# Nanobody design against oxidized purine nucleoside triphosphate hydrolase

Target sequence: MSAPVTLCFLLRDGSAGEEVLLGLKKTGFGAGKVVGIGGHVEPGESTVAAICREVAEETSLVVGAMDLIPAGTVAFEFPAKPEWDMFTTVYLCRDFDGEAVESDEITPQWHPVAKLPHAQMWADASHWLPAFLSGERGHWRVVLNDDNETVASSNHTPPRGAVPAENTGS

Starting nanobody (VHH): QVQLQESGGGLVQAGGSLRLSCTTSGFDSSNALLSWFRQAPGEEREFVGRIVTKTGITRYADSVKGRFTISRDNAKNTFYLQMNSLKTEDTAVYYCAAEPLRTAEIYWGQGTQVTVSS

Here is the predicted structure of the unmutated complex.
């Protein structure tokens, strides 16, 4: 059974264009990677409550449920290690309070959307993150290779009732 | 049970001032977002301003920045919207809202009318 996860990509206008808040993971699984802000949904917790909590814990920024823009979902499948399967709900957020502050788990970093640090991120991020940031919505399914790091396949399902884009980048 | 009740609306001349109150109960107000919204006839509900109760940080819509101020009286479980330099375009029903951060559930008041005459 896939573990429920949430991610929130906070956005602001910067001098060189739009920027997204990411985090350099300091400890635990994925230490040394640049990751989205978020984490596991706890028992009895909604995805909205989970992401509001995770943003505050990791960055000291405050987001409200009314500020979250639902973007979609990413299912991560690990055939060589199925206990790592994750179902991630993705939010965007342009309105938040406070200033990002380093925590024990993560160093928050603003990155230009036009120049995402893919070399420091999990390889799967290039398959779905730019699409969400450019306005695409829906569900991505990402299947990992046996190394549990590189992508074997990915595919995008647009939201039900959406008019398909002619040149989708999924 | 979470309850919010606005008061203090009314008729005011442009350039004047008005203070709205929102009395709250039924949730932990020490860790919540407390907000004001407004809705003019035929328009969508518009964000006005918010306070993060734990830190005191406030944020305002650009249209009201510098004219409106949110404050709290914890002893009375009440938060306020002080509206100065009112314009006719501030005419709307004003709603208070609360979001306890532990649950991220949003609760709304019933609204109070503010009418700004020229």
């Amino acid at each position: 059974m896939s573990a429920p996860v949430t991610l929130c990509f906070l956005l602001r206008d910067g001098s060189a264009g739009e920027e997204v808040l990411l985090g350099l993971k300091k400890t635990g699984f994925g230490a040394g990677k640049v990751v989205g802000i978020g984490g596991h949904v706890e028992p009895g917790e909604s995805t909205v409550a989970a992401i509001c909590r995770e943003v505050a814990e990791e960055t000291s920024l405050v987001v409200g449920a009314m500020d979250l823009i639902p973007a979609g979902t990413v299912a991560f499948e690990f055939p060589a290690k199925p206990e790592w399967d994750m179902f991630t709900t993705v939010y965007l957020c342009r309105d938040f309070d406070g200033e990002a502050v380093e925590s024990d788990e993560i160093t928050p970093q603003w990155h230009p959307v036009a120049k995402l640090p893919h070399a420091q991120m999990w390889a799967d991020a290039s398959h779905w993150l730019p699409a969400f940031l450019s306005g695409e919505r829906g569900h991505w399914r990402v299947v990992l290779n046996d190394d549990n790091e590189t992508v074997a396949s990915s595919n995008h399902t647009p939201p039900r009732g959406a008019v398909p884009a002619e040149n989708t980048g999924s | 049970q979470v309850q919010l009740q606005e008061s203090g609306g009314g008729l005011v001349q442009a350039g004047g001032s008005l203070r709205l109150s929102c009395t709250t109960s039924g949730f932990d107000s020490s860790n919540a977002l407390l907000s004001w919204f407004r809705q003019a006839p035929g328009e969508e509900r518009e964000f006005v301003g918010r306070i993060v109760t734990k830190t005191g940080i406030t944020r305002y819509a650009d249209s009201v920045k510098g004219r409106f101020t949110i404050s709290r009286d914890n002893a009375k479980n009440t938060f306020y919207l002080q509206m100065n330099s009112l314009k006719t375009e501030d005419t709307a029903v004003y709603y208070c809202a609360a979001e306890p951060l532990r649950t991220a559930e949003i609760y709304w008041g019933q609204g109070t009318q503010v009418t700004v005459s020229s």

The site on the hydrolase combines an uncharged stretch, V62 to M66, with an acidic patch formed by D67, D95 and D97. In the starting design, binder F37, I106 and W108 gather around target M66, while R50 and R59 of CDR2 face the aspartates. In CDR3, E99 lies against target G64 and A65, and A104 against target V48 and A49.

All structures are computed, and binding effects are inferred from those models and their interfaces rather than measured. Numbering is sequential along each chain and follows no antibody scheme. Each mutant is built on, and compared with, the best design so far, called the baseline.

## Along the target's V62 to D67 stretch

L33M changes a CDR1 leucine that only grazes target V62, V63 and G64. Predicted binding moves sharply downward, and the baseline keeps L33. The mutant cannot be placed reliably on the target. Methionine is longer and more flexible than leucine and may support the loop differently, but such light contacts do not explain so large a loss.

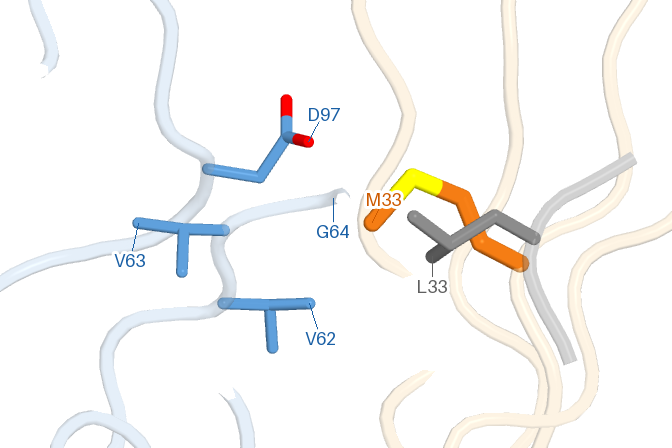
L33M is shown with the old side chain in gray, the new one in orange, and target V62, V63, G64 and D97 in blue. The close-ups each come from a single predicted structure, whose polar contacts are dashed; the description keeps to bonds found in a majority of the models.

R50S/V52Q alters CDR2, where R50 forms salt bridges with target D67 and D97, and V52 rests against target V62 and D97. Set against the baseline, the mutant is predicted to be far inferior and is dropped. No dependable binding position emerges. Serine has neither the charge nor the reach of arginine, and glutamine puts a polar group where a compact hydrophobic one sat, so either could be responsible.

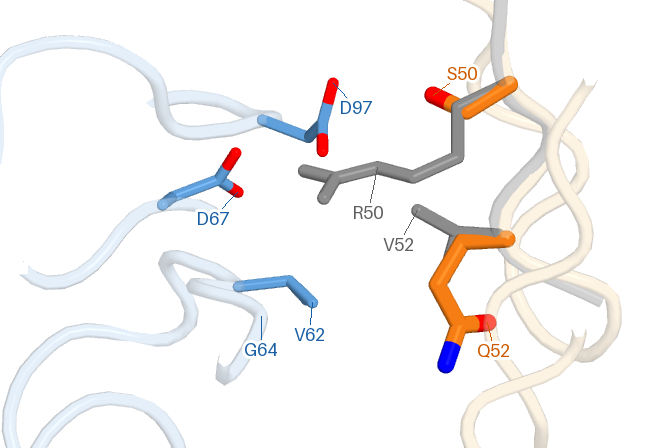
R50S/V52Q is laid onto the earlier design's pose beside target V62, G64, D67 and D97.

E99D/R102A alters CDR3. Binder E99 lies against target G64 and A65 and hydrogen bonds to the A65 backbone, while R102 just brushes target A49. With these mutations, the modelled interaction is severely undermined, and neither is kept. The mutant's placement is uncertain. Aspartate keeps the charge but is one carbon shorter and may not reach the backbone, although R102A could also contribute.

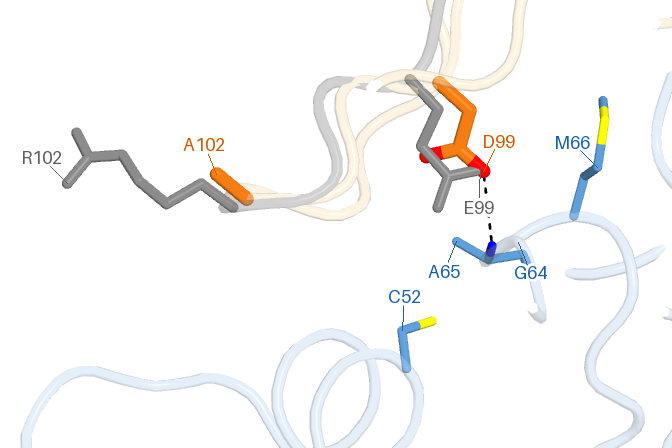
E99D/R102A is shown with target C52, G64, A65 and M66.

I106F replaces a CDR3 isoleucine that sits against target A65 and M66. Predicted binding worsens greatly, so I106 stays. The model offers no trustworthy arrangement of the complex. A rigid aromatic ring may fit poorly where binder F37 and W108 already share the space around the target methionine.

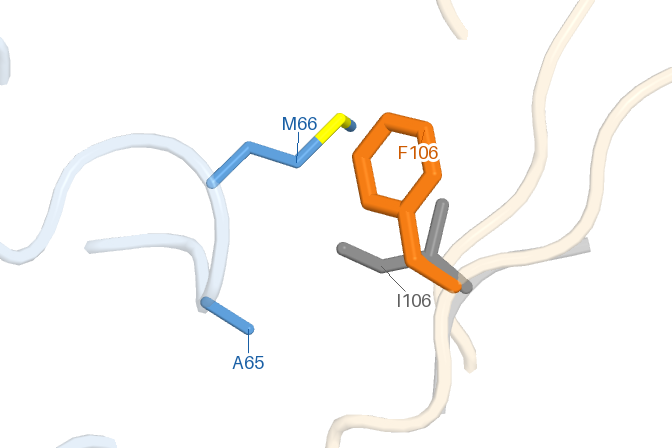
I106F is laid onto the earlier design's pose next to target A65 and M66.

I57R/R102I changes two binder residues at the margins: I57 lightly touches target D97 and G98, and R102 does the same with target A49. The predicted direction for binding is downward, and the baseline stands. The complex is too uncertain to assign new contacts. An arginine near target D97 looks complementary, but any benefit may be outweighed by poor fit or by the new hydrophobic residue in CDR3.

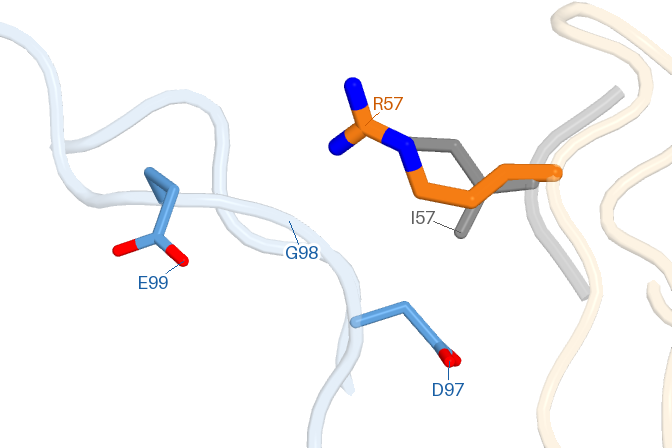
I57R is shown near target D97, G98 and E99.

## Around target M66, D67 and the neighboring loops

S35R/T55R replaces S35 in CDR1, which has only a glancing contact with target M66, and T55 in CDR2, which has no lasting contact. Compared with the baseline, its predicted binding is superior, and both mutations are carried forward.

Binder R35 lies along target M66 and forms a salt bridge with D67, while R55 hydrogen bonds to the backbone of target S60. Binder R50 gains a salt bridge with target D95. Binder R59 gains a hydrogen bond to the target F96 backbone, giving up its salt bridge with D67 and its packing against D95. Arginine plausibly suits position 35 because its hydrocarbon stem can cover methionine while its charged tip reaches aspartate, though this mutant does not separate the two mutations.

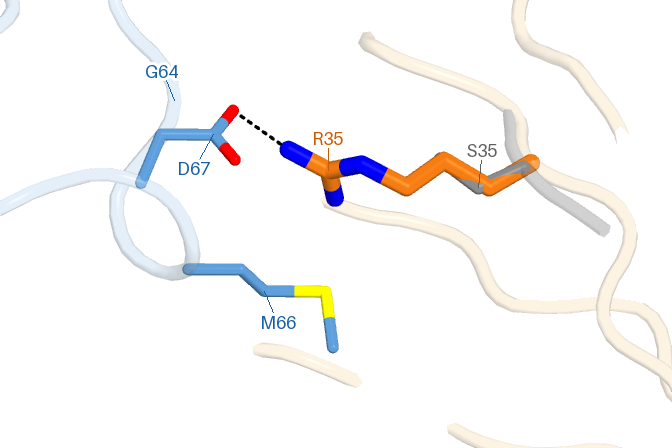
S35R is shown with target G64, M66 and D67.

P100D replaces a CDR3 proline that makes no persistent contact with the target. As a result, the computed interaction is strongly reinforced, and D100 joins the baseline. The aspartate makes no persistent contact either, so contacts do not explain the gain. Proline restricts the backbone, and its removal may let CDR3 settle into a more suitable shape, or the new charge may help organize the loop.

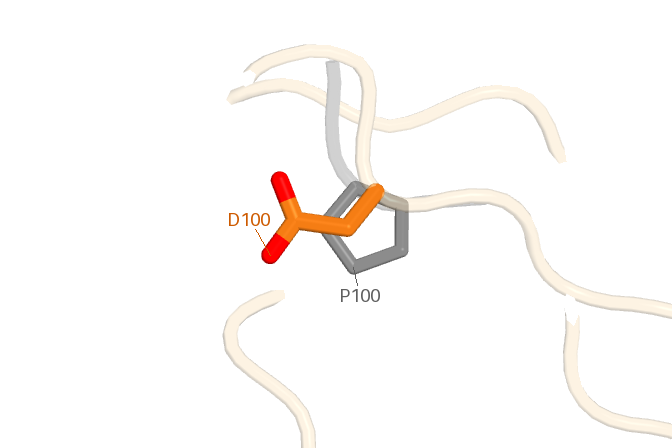
P100D is shown with no target residue close enough to be drawn.

R35S restores the original serine in place of the binder arginine that covers target M66 and pairs with D67. Modelled binding worsens greatly, and R35 is retained. S35 has no stable contact with the target, and binder W108 also loses its hold on M66. Because R55 is still present, this mutant isolates R35, suggesting that it contributes directly and may also steady the packing nearby.

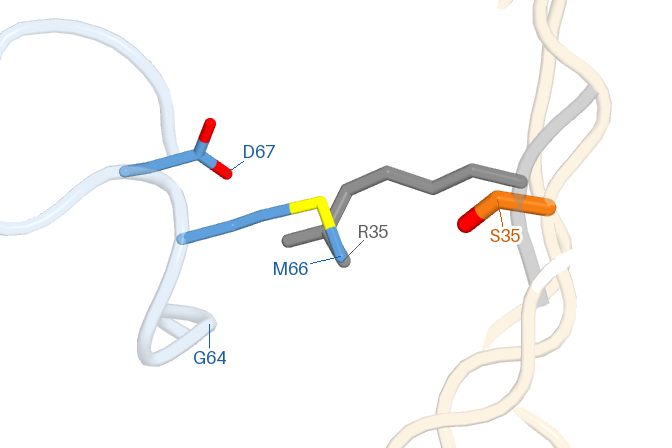
R35S is shown beside target G64, M66 and D67.

R35T/R59H changes that same arginine at target M66 and D67, along with binder R59, which forms salt bridges with target D95 and D97. Expected binding heads steeply downward, and the baseline is unchanged. The mutant finds no reliable position on the target. Threonine is short and neutral, and histidine is mostly uncharged at neutral pH, so the pair probably removes much of the attraction to the acidic patch.

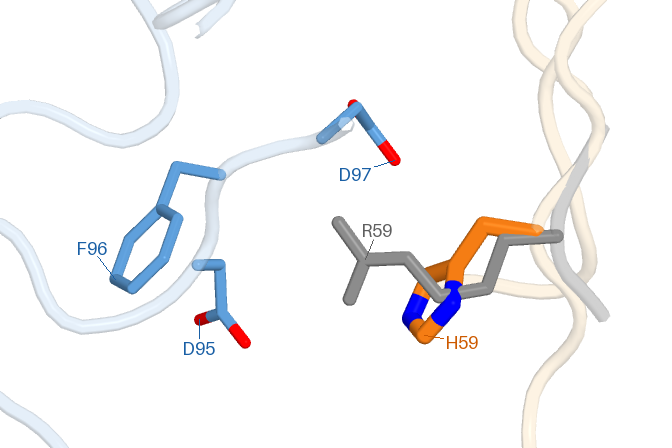
R59H is shown with target D95, F96 and D97.

R55L/I106Y replaces binder R55, which hydrogen bonds to the target S60 backbone, and I106, which rests on target M66. Against the baseline, predicted binding is far inferior, and neither mutation is kept. L55 now lies against target V62, Y106 meets target A65 and M66, and binder E99 gains a hydrogen bond to the M66 backbone. New contacts alone therefore do not make a better design. The cost may come from losing the arginine, from an aromatic ring at 106 as in I106F, or from both.

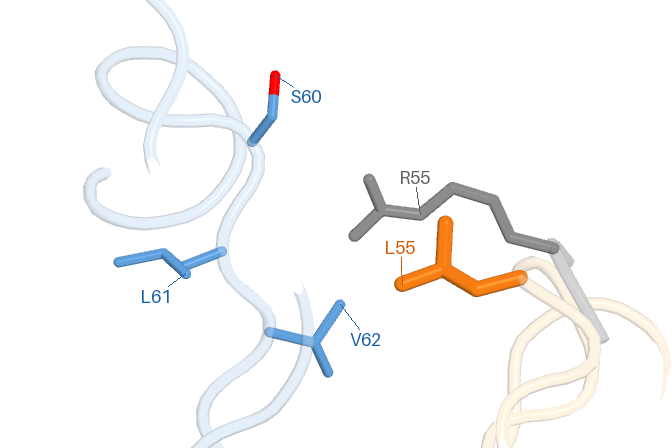
R55L is shown near target S60, L61 and V62.

R35G removes the binder side chain that lies along target M66 and pairs with D67. The predicted interaction is badly undermined, so arginine stays. G35 makes no sustained contact with the target. Since serine fares similarly, the missing arginine contacts are a likelier cause than the flexibility peculiar to glycine.

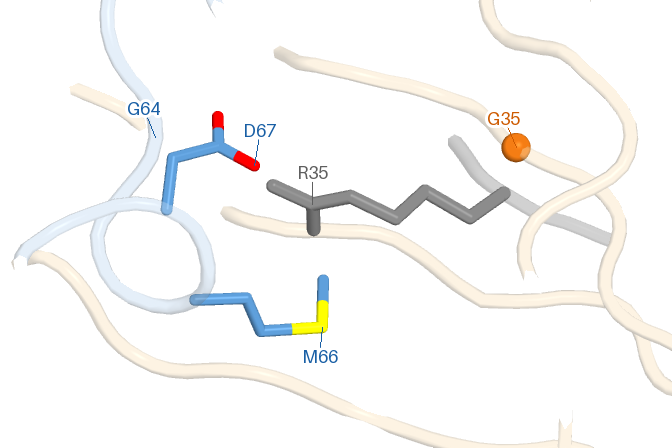
R35G is shown with target G64, M66 and D67.

## The acidic patch and the CDR3 edge

R50Y/L101I changes binder R50, which forms salt bridges with target D67, D95 and D97, and L101, which leans on target V62. Computed binding worsens greatly, and the mutant is set aside. Its position on the target is unresolved. Tyrosine cannot supply a positive charge among the aspartates, which is a plausible cause, although isoleucine branches closer to the backbone than leucine and could also disturb CDR3.

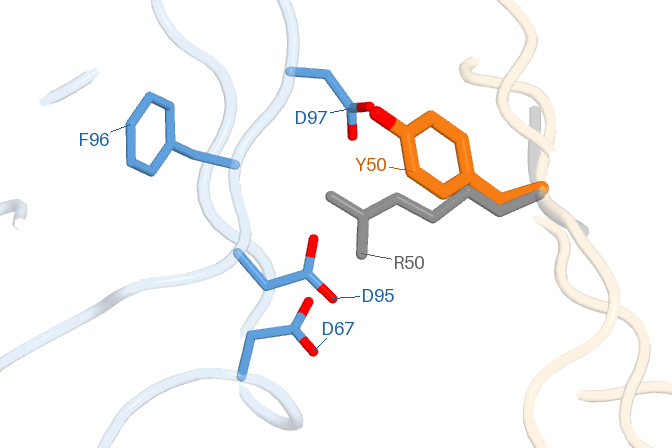
R50Y is laid onto the earlier design's pose beside target D67, D95, F96 and D97.

R35Y/R59I replaces the binder arginines that engage target M66 and D67, and target D95 and D97, respectively. The predicted trend in binding is sharply downward, and both arginines remain. No convincing complex is obtained. Tyrosine and isoleucine offer hydrophobic surface but cannot form salt bridges, which suggests that bulk does not substitute for charge across this pair of positions.

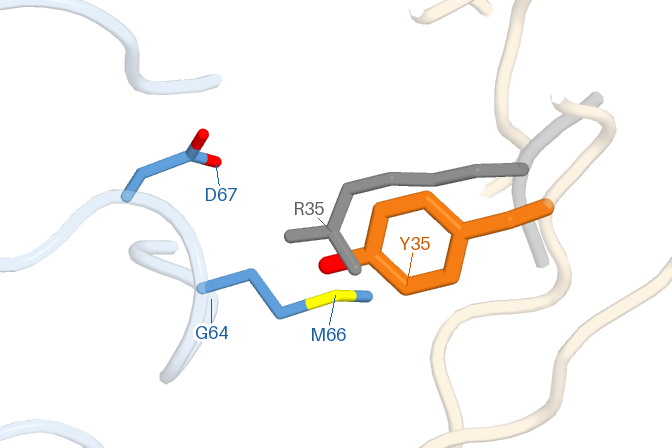
R35Y is shown next to target G64, M66 and D67.

R35M/R50Y changes binder R35, at target M66 and D67, together with R50, the partner of target D67, D95 and D97. Beside the baseline, its modelled binding is far inferior, and it is not carried forward. The nanobody adopts a different pose. M35 has no consistent contact, while Y50 lies against target E136, hydrogen bonds to it, and also hydrogen bonds to the target R137 backbone. Losing both charges probably releases the binder from its position on the acidic patch.

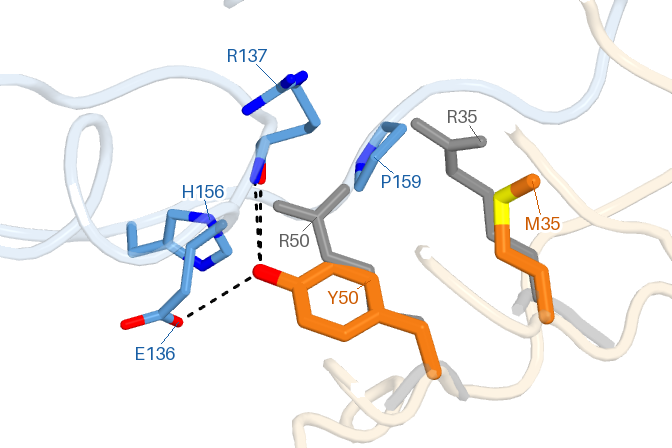
R35M/R50Y is shown with the old binder laid onto the new pose, near target E136, R137, H156 and P159.

R102H changes the CDR3 arginine that skims target A49. The predicted interaction is essentially undisturbed, and the baseline keeps R102. Histidine touches A49 just as lightly, so this peripheral position seems not to need a full positive charge. That hints that the partner mutations mattered in E99D/R102A and I57R/R102I, though alanine and isoleucine need not behave like histidine.

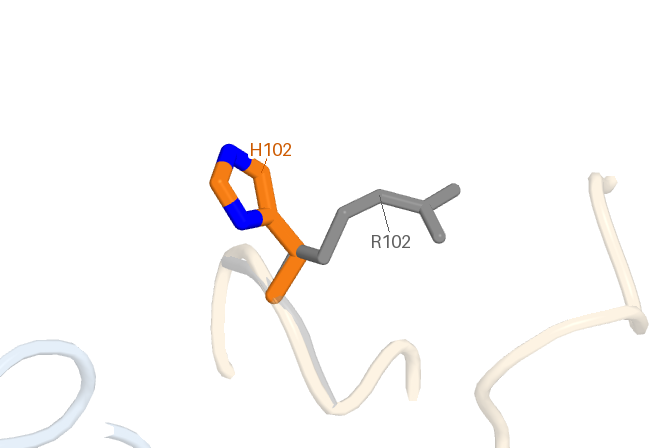
R102H is shown with no target residue near enough to be drawn.

R50Q/L101K replaces binder R50, paired with target D67, D95 and D97, and L101, in contact with target V62. Expected binding worsens greatly, and neither mutation is adopted. Q50 hydrogen bonds to target D97, K101 hydrogen bonds to the target V63 backbone, and binder R59 trades its salt bridge with D95 for one with D67. A neutral hydrogen bond is probably a poor replacement for the R50 salt bridges, and the lost hydrophobic contact at V62 may add to the cost.

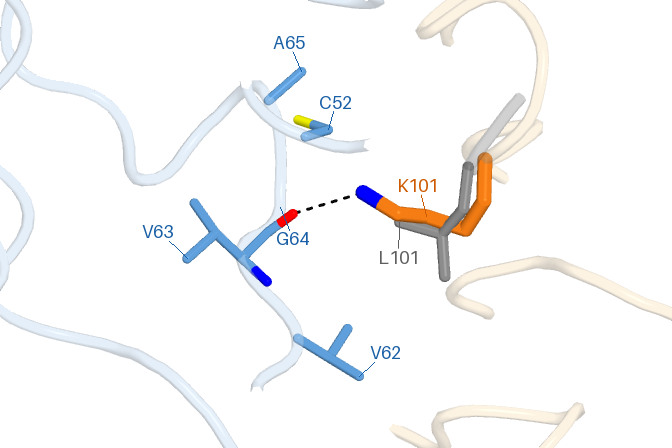
L101K is shown with target C52, V62, V63, G64 and A65.

I57S/I106V changes two binder isoleucines: in this baseline I57 presses against target D97, and I106 against target M66. Predicted binding moves upward, and both mutations enter the baseline. S57 hydrogen bonds to D97, and V106 preserves the contact with M66. Binder R55 gains a salt bridge with target D97 and a hydrogen bond to its backbone. Binder R59 now lies against target D95 but loses its salt bridge with D97, and R50 loses its bridge with target D67.

A small hydroxyl group is plausibly a better neighbor for aspartate than a hydrocarbon, and may leave room for R55 to approach. Valine may also fit more easily beside M66, so the gain cannot be assigned to either mutation alone.

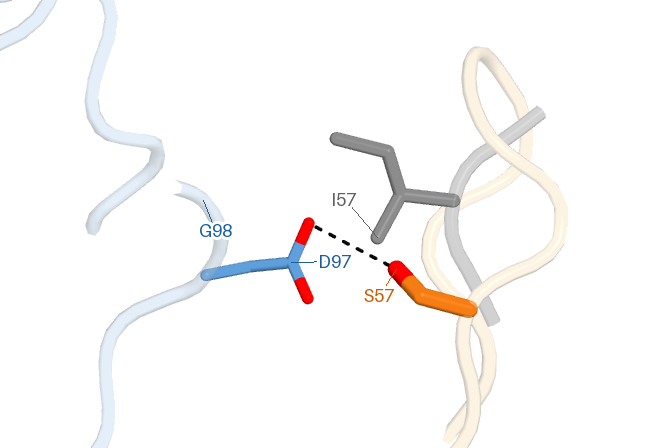
I57S is shown beside target D97 and G98.

## The whole interface

The best design is S35R/T55R/I57S/P100D/I106V. It is predicted to bind far better than the starting nanobody, and its interface is modelled with confidence.

Final sequence: QVQLQESGGGLVQAGGSLRLSCTTSGFDSSNALLRWFRQAPGEEREFVGRIVTKRGSTRYADSVKGRFTISRDNAKNTFYLQMNSLKTEDTAVYYCAAEDLRTAEVYWGQGTQVTVSS

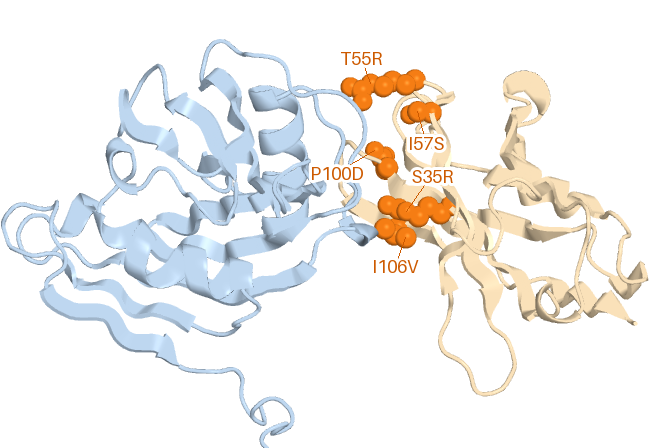
The whole final complex is shown with the target in pale blue, the binder in pale orange, and side chains that differ from the start as orange spheres.

The predictions favor long, positively charged side chains placed to reach the target's aspartates. The clearest case is binder R35, which spans target M66 and D67 and cannot be reduced to serine or glycine without a large predicted loss. Binder R50, R55 and R59 together engage target D95 and D97, with V52 and the small, polar S57 alongside D97. Support for these CDR2 residues is less direct, since each is changed only with a second mutation.

On the uncharged surface, the models favor closely fitting hydrophobic residues: binder F37, W108 and a compact aliphatic residue at 106 around target M66, L101 at target V62, and A104 at target V48 and A49. They also favor keeping glutamate at binder position 99 to reach the target A65 backbone, and aspartate over proline at 100 despite its lack of steady contact. Binder position 102 tolerates histidine.

The predictions argue against neutralizing the arginines that face the acidic patch, placing an aromatic ring at binder position 106, or putting methionine at 33. Nor do they reward positive charge indiscriminately, as the paired mutants carrying R57 or K101 both fall behind their baselines.